# Designing a minibinder against a putative nickel-responsive regulator

The starting design is a 64-residue minibinder that lays its first strand alongside a strand of its target, a putative nickel-responsive regulator from Ignavibacteria bacterium.

Target sequence: MGRRKAPEELYRFGVSMEQSLIDKFDNYLSKRGYYNRSEAIRDLVRDLLAKEKVEIKNSVVYGIVSFIYGHHLRELEEKIKSLQHENYKSIISTTHIHIDHMNCLEVIIMKDKAKKIKLLADEIFALKGVISGQISFVSQV

Starting binder sequence: DPIVELKIRTAVEAGVKIAEALNVDKFELQRHVERKGKTRIYYIEVERQKDGNWIYRIVGARDL

The predicted pose of the binder on its target:
């Protein structure tokens, strides 16, 4: 049975930011159930470091690339399909859903190095007509 | 091919969860399957029936 790890000492430092920014941050924290700013900042720092660790490892990960785009833009759909075709070895599956008359949701499940997945996602998100997008990574240990 | 069928069914089941959360009755799916260095893309249409059951059909495939 392993020994219980001792609690780490907390280091304190100060942060300055615009009043309007901190007001928005505090409102967000209240809605998300964070107890205080320090708790939220620690989570943000942990998330940042976890993302960096995945990219630095240069190991194969699973990625989920999701985005919403206007489906009436014929050239946009063709470009999205072309980008997916160019990266077909990294793609496990795509799911295409018409969420309303104007918009489609695309979900791409990928397996490759995080850098390569990010490159594809960033290229798609930069296309005119892509309204919003997100990447999620899960590393395979 | 039972391996291909499993991979397609699994992807369909995942897509159904998304479709149900969005309250939509149909979606399209592409499943990339690699065998012996070759990749085949299966094109699948997925649809909810009036009885609430989901069906899917393979409508095409492409070798790369």
């Amino acid at each position: 049975m392993g020994r219980r790890k001792a609690p780490e000492e907390l280091y304190r430092f100060g942060v300055s930011m615009e009043q309007s920014l901190i007001d928005k941050f505090d409102n967000y924290l209240s809605k998300r159930g964070y107890y205080n700013r320090s708790e939220a900042i620690r989570d943000l720092v942990r998330d940042l470091l976890a993302k960096e660790k995945v990219e630095i490892k240069n190991s194969v990960v699973y990625g989920i690339v999701s985005f919403i785009y206007g489906h009436h833009l014929r050239e946009l759909e063709e470009k999205i399909k072309s980008l997916q075709h160019e990266n077909y070895k990294s793609i496990i599956s795509t799911t295409h859903i018409h969420i309303d008359h104007m918009n489609c949701l695309e979900v791409i499940i990928m397996k490759d190095k995080a850098k390569k997945i990010k490159l594809l996602a960033d290229e798609i998100f930069a296309l005119k007509g892509v309204i919003s997008g997100q990447i999620s990574f899960v590393s395979q240990v | 091919d039972p391996i291909v069928e499993l991979k397609i069914r699994t992807a369909v089941e995942a897509g159904v969860k998304i479709a149900e959360a969005l309250n939509v009755d149909k979606f399209e799916l592409q499943r990339h399957v690699e065998r012996k260095g070759k990749t085949r893309i299966y094109y699948i249409e997925v649809e909810r029936q009036k009885d609430g059951n989901w069906i899917y059909r393979i409508v095409g495939a492409r070798d790369l």

Backbone hydrogen bonds pair binder E28, Q30 and H32 with target H96, T94 and I92. At one end of this pairing, binder I18, L22, V24 and F27 gather around target I97. At the other, binder H32, T39 and L64 meet Y88 on a target helix. Throughout, residues numbered up to 64 are the binder's, and higher numbers are the target's.

Each round makes substitutions in the best design so far, called the reference, and compares the variant with it. Every structure and ranking here is a computed view of the interface, with no laboratory measurement behind it.

Round 1. Problem: R31 and H32 both lie against target I92 and hydrogen bond to the target backbone, R31 at I92 and H32 at Y88 and I91. What happens with R31M and H32L? Solution: The variant ranks far worse, and its position on the target becomes uncertain. Neither new side chain can replace those hydrogen bonds, which is a likely cause.

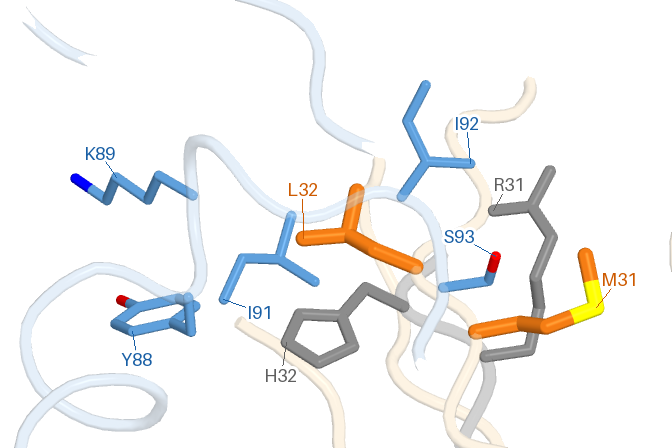
R31M and H32L near target Y88, I91 and I92, with old side chains in gray, new ones in orange and target residues in blue. Each close-up shows one of several predicted models, with close polar atoms joined by dashes; the description keeps to bonds found in a majority of the models.

Round 2. Problem: L22 rests on target I97, while F27 covers both T95 and I97. How do L22A and F27H fare? Solution: They rank worse. H27 keeps both partners, but A22 leaves I97 and only grazes I99. A shorter side chain and a more polar ring probably give I97 a poorer hydrophobic cover.

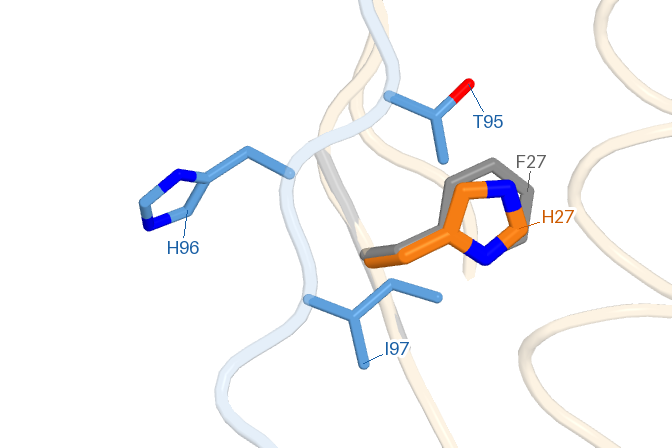
F27H beside target T95, H96 and I97.

Round 3. Problem: V24, in a binder loop, joins F27 against target I97. What comes of V24T with F27A? Solution: This pair ranks worse than the reference. Both new residues still touch I97, but position 27 loses T95, which binder I18 and L29 now contact. That rearrangement seems not to repay the loss of nonpolar surface.

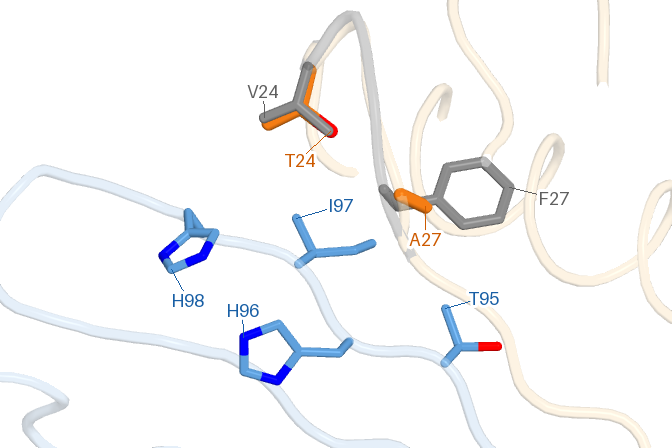
V24T and F27A with the target stretch from T95 to H98.

Round 4. Problem: R31 bonds to the backbone of target I92, and R62, on the third strand, brushes H85. Where do R31N and R62K leave the design? Solution: It ranks far worse, with no reliable placement on the target. Asparagine may be too short to reproduce the arginine's bond, although the change at 62 could contribute.

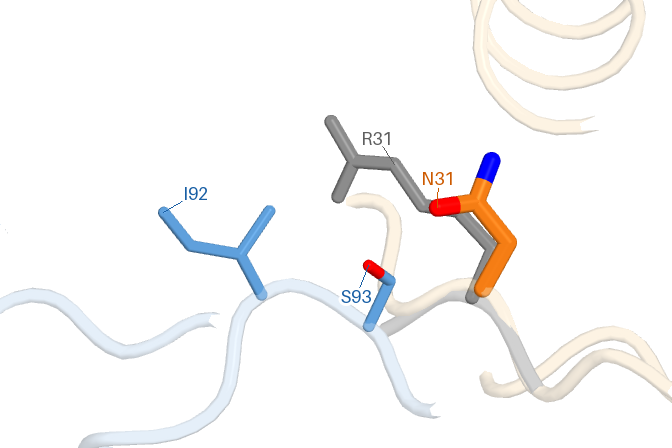
R31N next to target I92 and S93.

Round 5. Problem: F27 sits on target T95 and I97, and Q30 pairs with T94 through its backbone. What do two acidic substitutions, F27E and Q30E, do? Solution: The ranking is far worse, and the prediction settles on no clear arrangement. A charge is probably costly against I97, and E30 might also be repelled by nearby target E106.

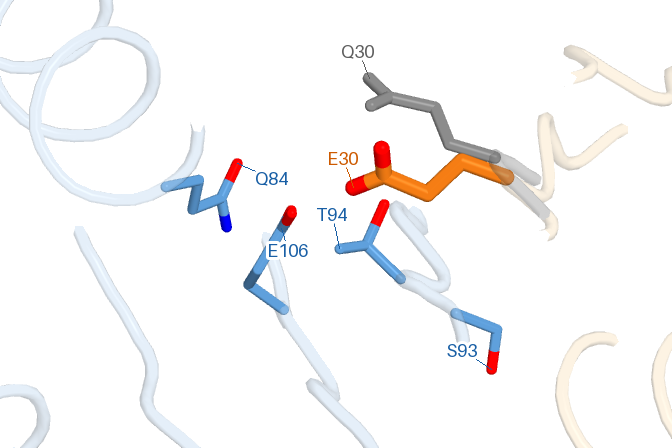
Q30E, with the variant laid onto the earlier design's pose, near target Q84, T94 and E106.

Round 6. Problem: Q30 pairs with target T94, while the binder's last residue, L64, leans on H85 and Y88. What follows from Q30A and L64F? Solution: The design ranks better and becomes the reference. Both positions keep their contacts, and binder Y43 and R62 gain hydrogen bonds to target H85. The aromatic ring may seat this end better against the target helix, but its effect cannot be separated from the alanine's.

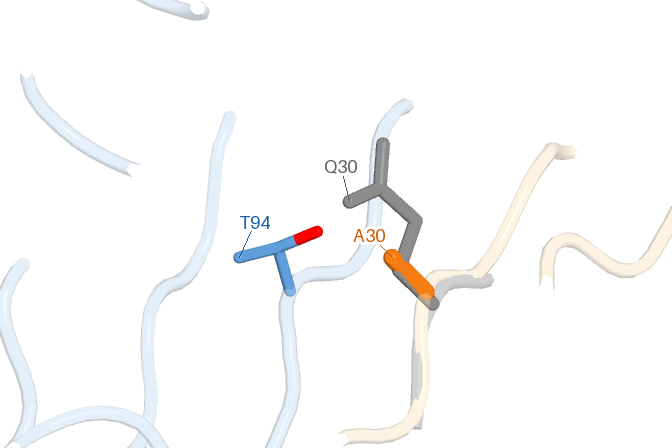
Q30A opposite target T94.

Round 7. Problem: F27 covers target T95 and I97, and R31 reaches the backbone of I92. How does the new reference respond to F27E and R31A? Solution: The variant ranks far worse and cannot be placed with confidence. Charging a hydrophobic contact while deleting a hydrogen bond donor plausibly disturbs both ends of the paired strand.

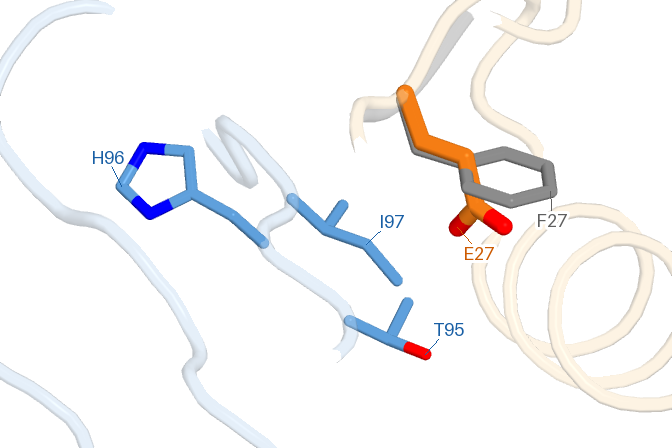
F27E alongside target T95, H96 and I97.

Round 8. Problem: E28 pairs with target H96 and lies against it, while R31 engages I92. What if both turn hydrophobic, through E28L and R31F? Solution: The result ranks far worse. L28 retains only the backbone bond, and F31 rests on S93 with no bond to I92. Losing the arginine's hydrogen bond is a reasonable suspect, though the two changes are not tested apart.

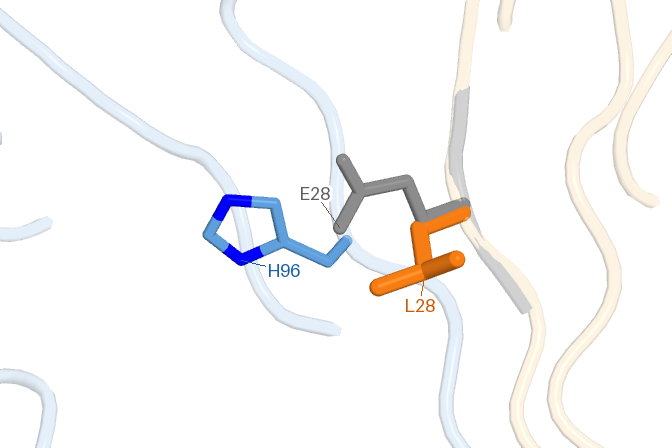
E28L across from target H96.

Round 9. Problem: H32 nestles among target Y88, I91 and I92, and F64 lies on H85 and Y88. What is the effect of H32E with F64N? Solution: Together they rank far worse, leaving no dependable model of the complex. Two rings beside Y88 give way to smaller polar groups, and a charged glutamate cannot donate hydrogen bonds to backbone carbonyls. Either loss could matter.

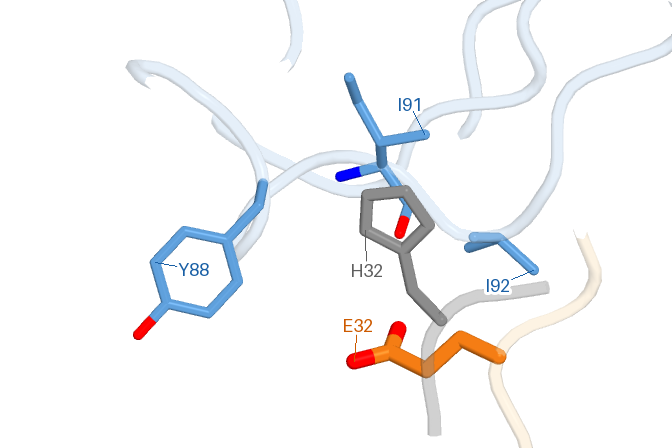
H32E among target Y88, I91 and I92.

Round 10. Problem: On the binder's helix, I18 presses on target I97 and A19 just reaches it. How do I18S and A19G compare? Solution: They rank far worse. Neither new residue holds a steady contact, and L22 also loses I97. The hydrophobic cluster appears to loosen, perhaps in part because glycine tends to destabilize helices.

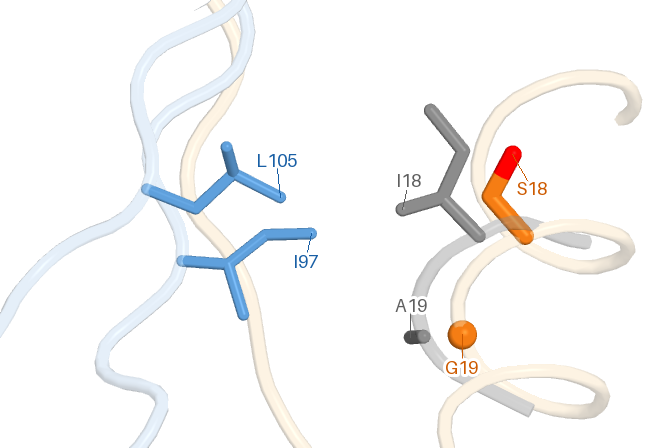
I18S and A19G with target I97 and L105.

Round 11. Problem: V24 and F27 share target I97, with F27 also on T95. What happens when V24Y adds a ring and F27Q removes one? Solution: The design ranks far worse, and its docking is unresolved. Glutamine is probably too polar for this patch, and tyrosine may not fit where valine sits.

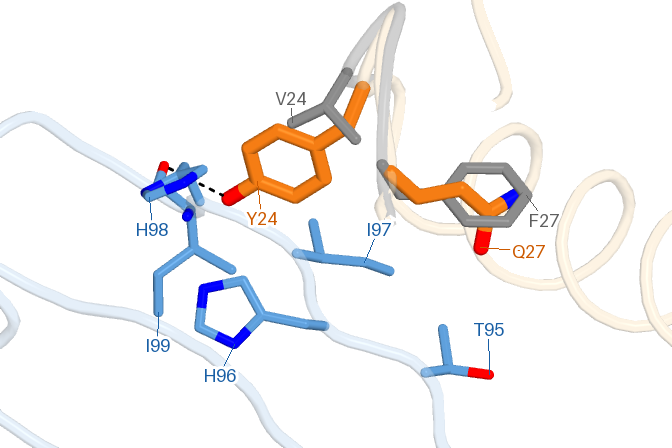
V24Y and F27Q along target T95 to I99.

Round 12. Problem: E28 lies against target H96, and R62 hydrogen bonds to H85. What do E28T and R62Q change? Solution: The ranking is essentially level, and the reference stays. T28 keeps the backbone bond without the packing, while Q62 only skims H85. This suggests that both lost contacts are dispensable, or that threonine's liking for strands offsets them. It also makes lost H96 packing an unlikely explanation for round 8.

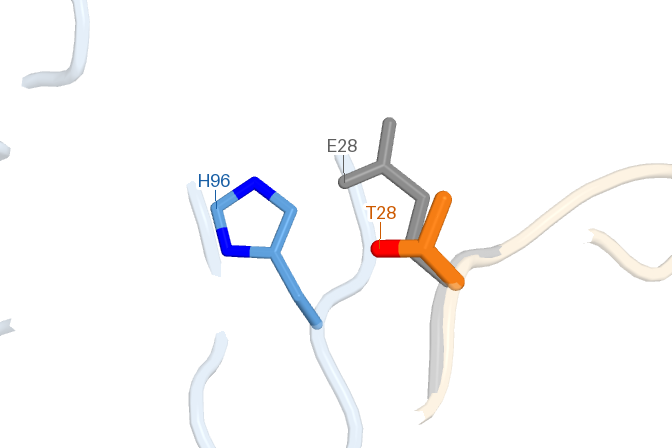
E28T beside target H96.

Round 13. Problem: E28 and A30 pair through their backbones with target H96 and T94. How does the strand take E28F and A30L? Solution: This variant ranks far worse. Yet both backbone bonds survive, and F28 still lies against H96, so the contacts do not explain the drop.

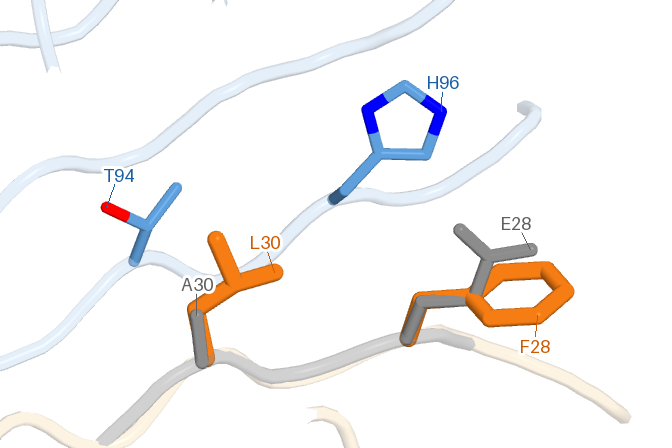
E28F and A30L opposite target H96 and T94.

Round 14. Problem: R31 hydrogen bonds to the backbone of target I92, and Y43, on the second strand, bonds to H85. What about R31K with Y43H? Solution: The pair ranks worse. K31 makes only glancing contact with I92 and S93, and H43 has no lasting partner on the target. Both replacements are shorter, so reach may be the issue, and a positive charge at 31 does not by itself preserve the bond.

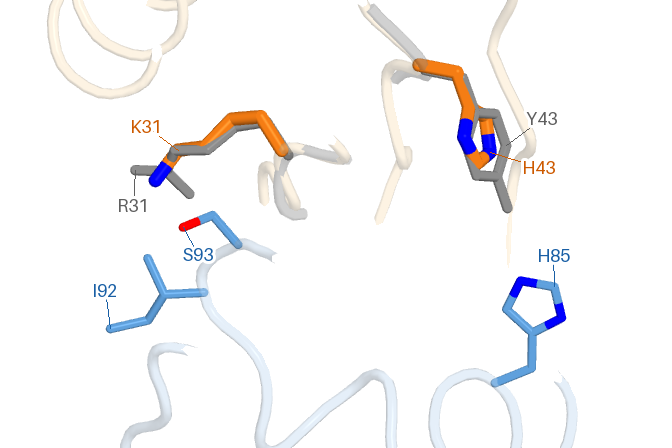
R31K and Y43H with target H85, I92 and S93.

Round 15. Problem: K26 lightly touches target I97, as I41 does H85. Where do K26M and I41H rank? Solution: Far worse than the reference, with no trustworthy placement. Such faint contacts say little about why. One possibility is that the substitutions disturb the binder's own sheet.

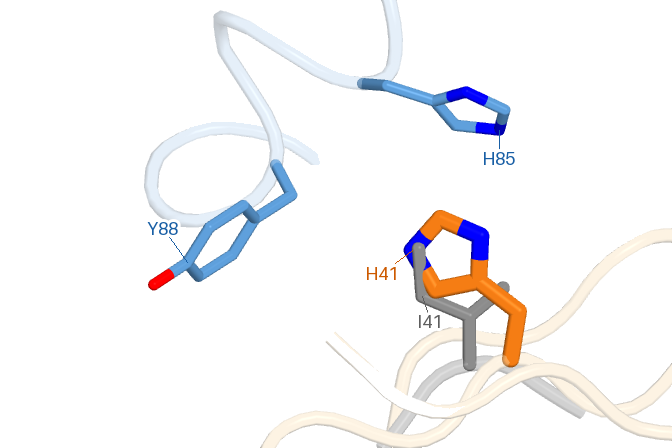
I41H near target H85 and Y88.

Round 16. Problem: H32 bonds to the backbone of target Y88 and I91, and T39 rests on Y88. What do two valines, H32V and T39V, bring? Solution: They bring a far worse ranking. V39 still meets Y88, and V32 keeps the strand pairing and its packing with I91 and I92. However, the histidine's two hydrogen bonds and its contact with Y88 are gone, making position 32 the likelier cause.

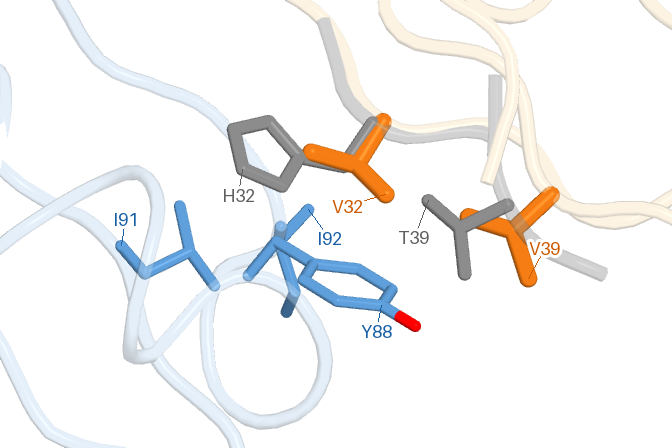
H32V and T39V beside target Y88, I91 and I92.

Round 17. Problem: A19 sits at the fringe of target I97, and T39 lies against Y88. What happens when A19L and T39M enlarge them? Solution: The design ranks far worse, and no well-defined complex emerges. Crowding, within the binder or against the target, is a possible reason.

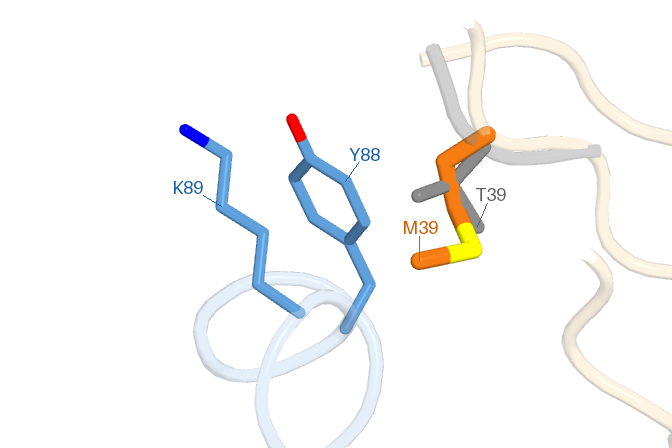
T39M next to target Y88 and K89.

Round 18. Problem: A11, on the helix, has no regular target contact, and A30 offers only its backbone bond to T94. How do A11S and A30R fare? Solution: They rank better, and both enter the reference. S11 just brushes target S93. R30 keeps the backbone bond, lies along T94, hydrogen bonds to Q84 and forms a salt bridge with E106. A long, positive side chain seems well matched to this polar patch, though a contribution from S11 cannot be excluded.

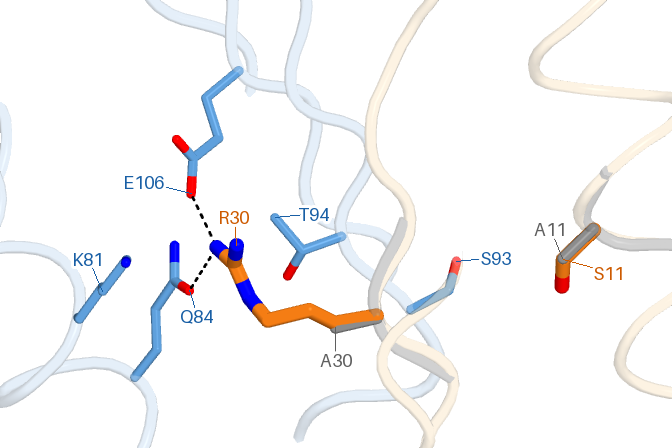
A11S and A30R with target K81, Q84, S93, T94 and E106.

Round 19. Problem: A19 grazes target I97, while F27 spans T95 and I97. What results from A19Y and F27N? Solution: The variant ranks far worse, with its position on the target in doubt. Asparagine probably covers I97 poorly, and tyrosine may be too bulky for the alanine's place.

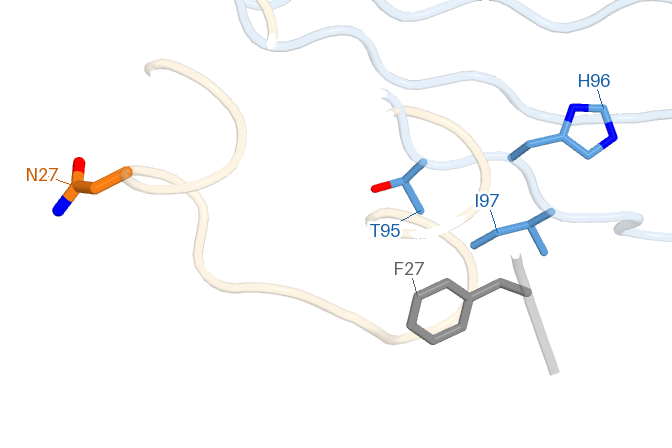
F27N, with the variant laid onto the earlier design's pose, beside target T95, H96 and I97.

The best design overall is the one from round 18. It differs from the start by A11S, Q30R (by way of alanine) and L64F. It ranks far better than the starting design, and its interface is predicted with confidence.

Final binder sequence: DPIVELKIRTSVEAGVKIAEALNVDKFELRRHVERKGKTRIYYIEVERQKDGNWIYRIVGARDF

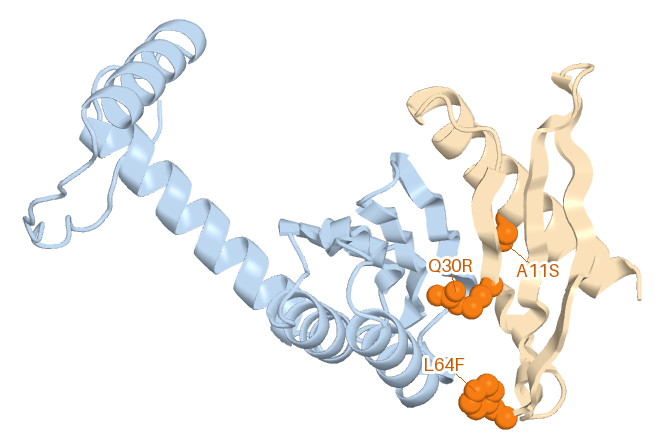
The whole final complex, with the target in pale blue, the binder in pale orange and the side chains changed by A11S, Q30R and L64F as orange spheres.

What does this target want from a binder? The predictions favor a strand whose positions 28, 30 and 32 pair with target H96, T94 and I92. Pairing alone is not enough, since several variants keep their backbone bonds and still rank far worse. The side chains matter too, although substitutions always come in pairs here, so the preference at any one position is an inference.

Around target I97, the predictions favor a hydrophobic cluster of binder I18, L22, V24 and F27, with a small alanine at 19. Every variant that replaces F27 ranks worse or far worse. In the middle of the strand the preference turns polar, with arginine at 30 reaching target Q84 and E106, arginine at 31 bonding to the I92 backbone, and histidine at 32 combining hydrogen bonds with packing against Y88. At the target helix, the favored arrangement has an aromatic F64 on H85 and Y88, a compact T39 on Y88, and Y43 bonded to H85. Positions 28 and 62 allow some freedom, accepting threonine and glutamine together.

The predictions argue against shrinking the cluster around I97 or making it polar, and against giving up the hydrogen bonds of R31 and H32. Variants with bulky residues at 19 or 39, or large hydrophobic ones at 28 or 30, also fare poorly, and even the lightly touching K26 and I41 should not be assumed free to change.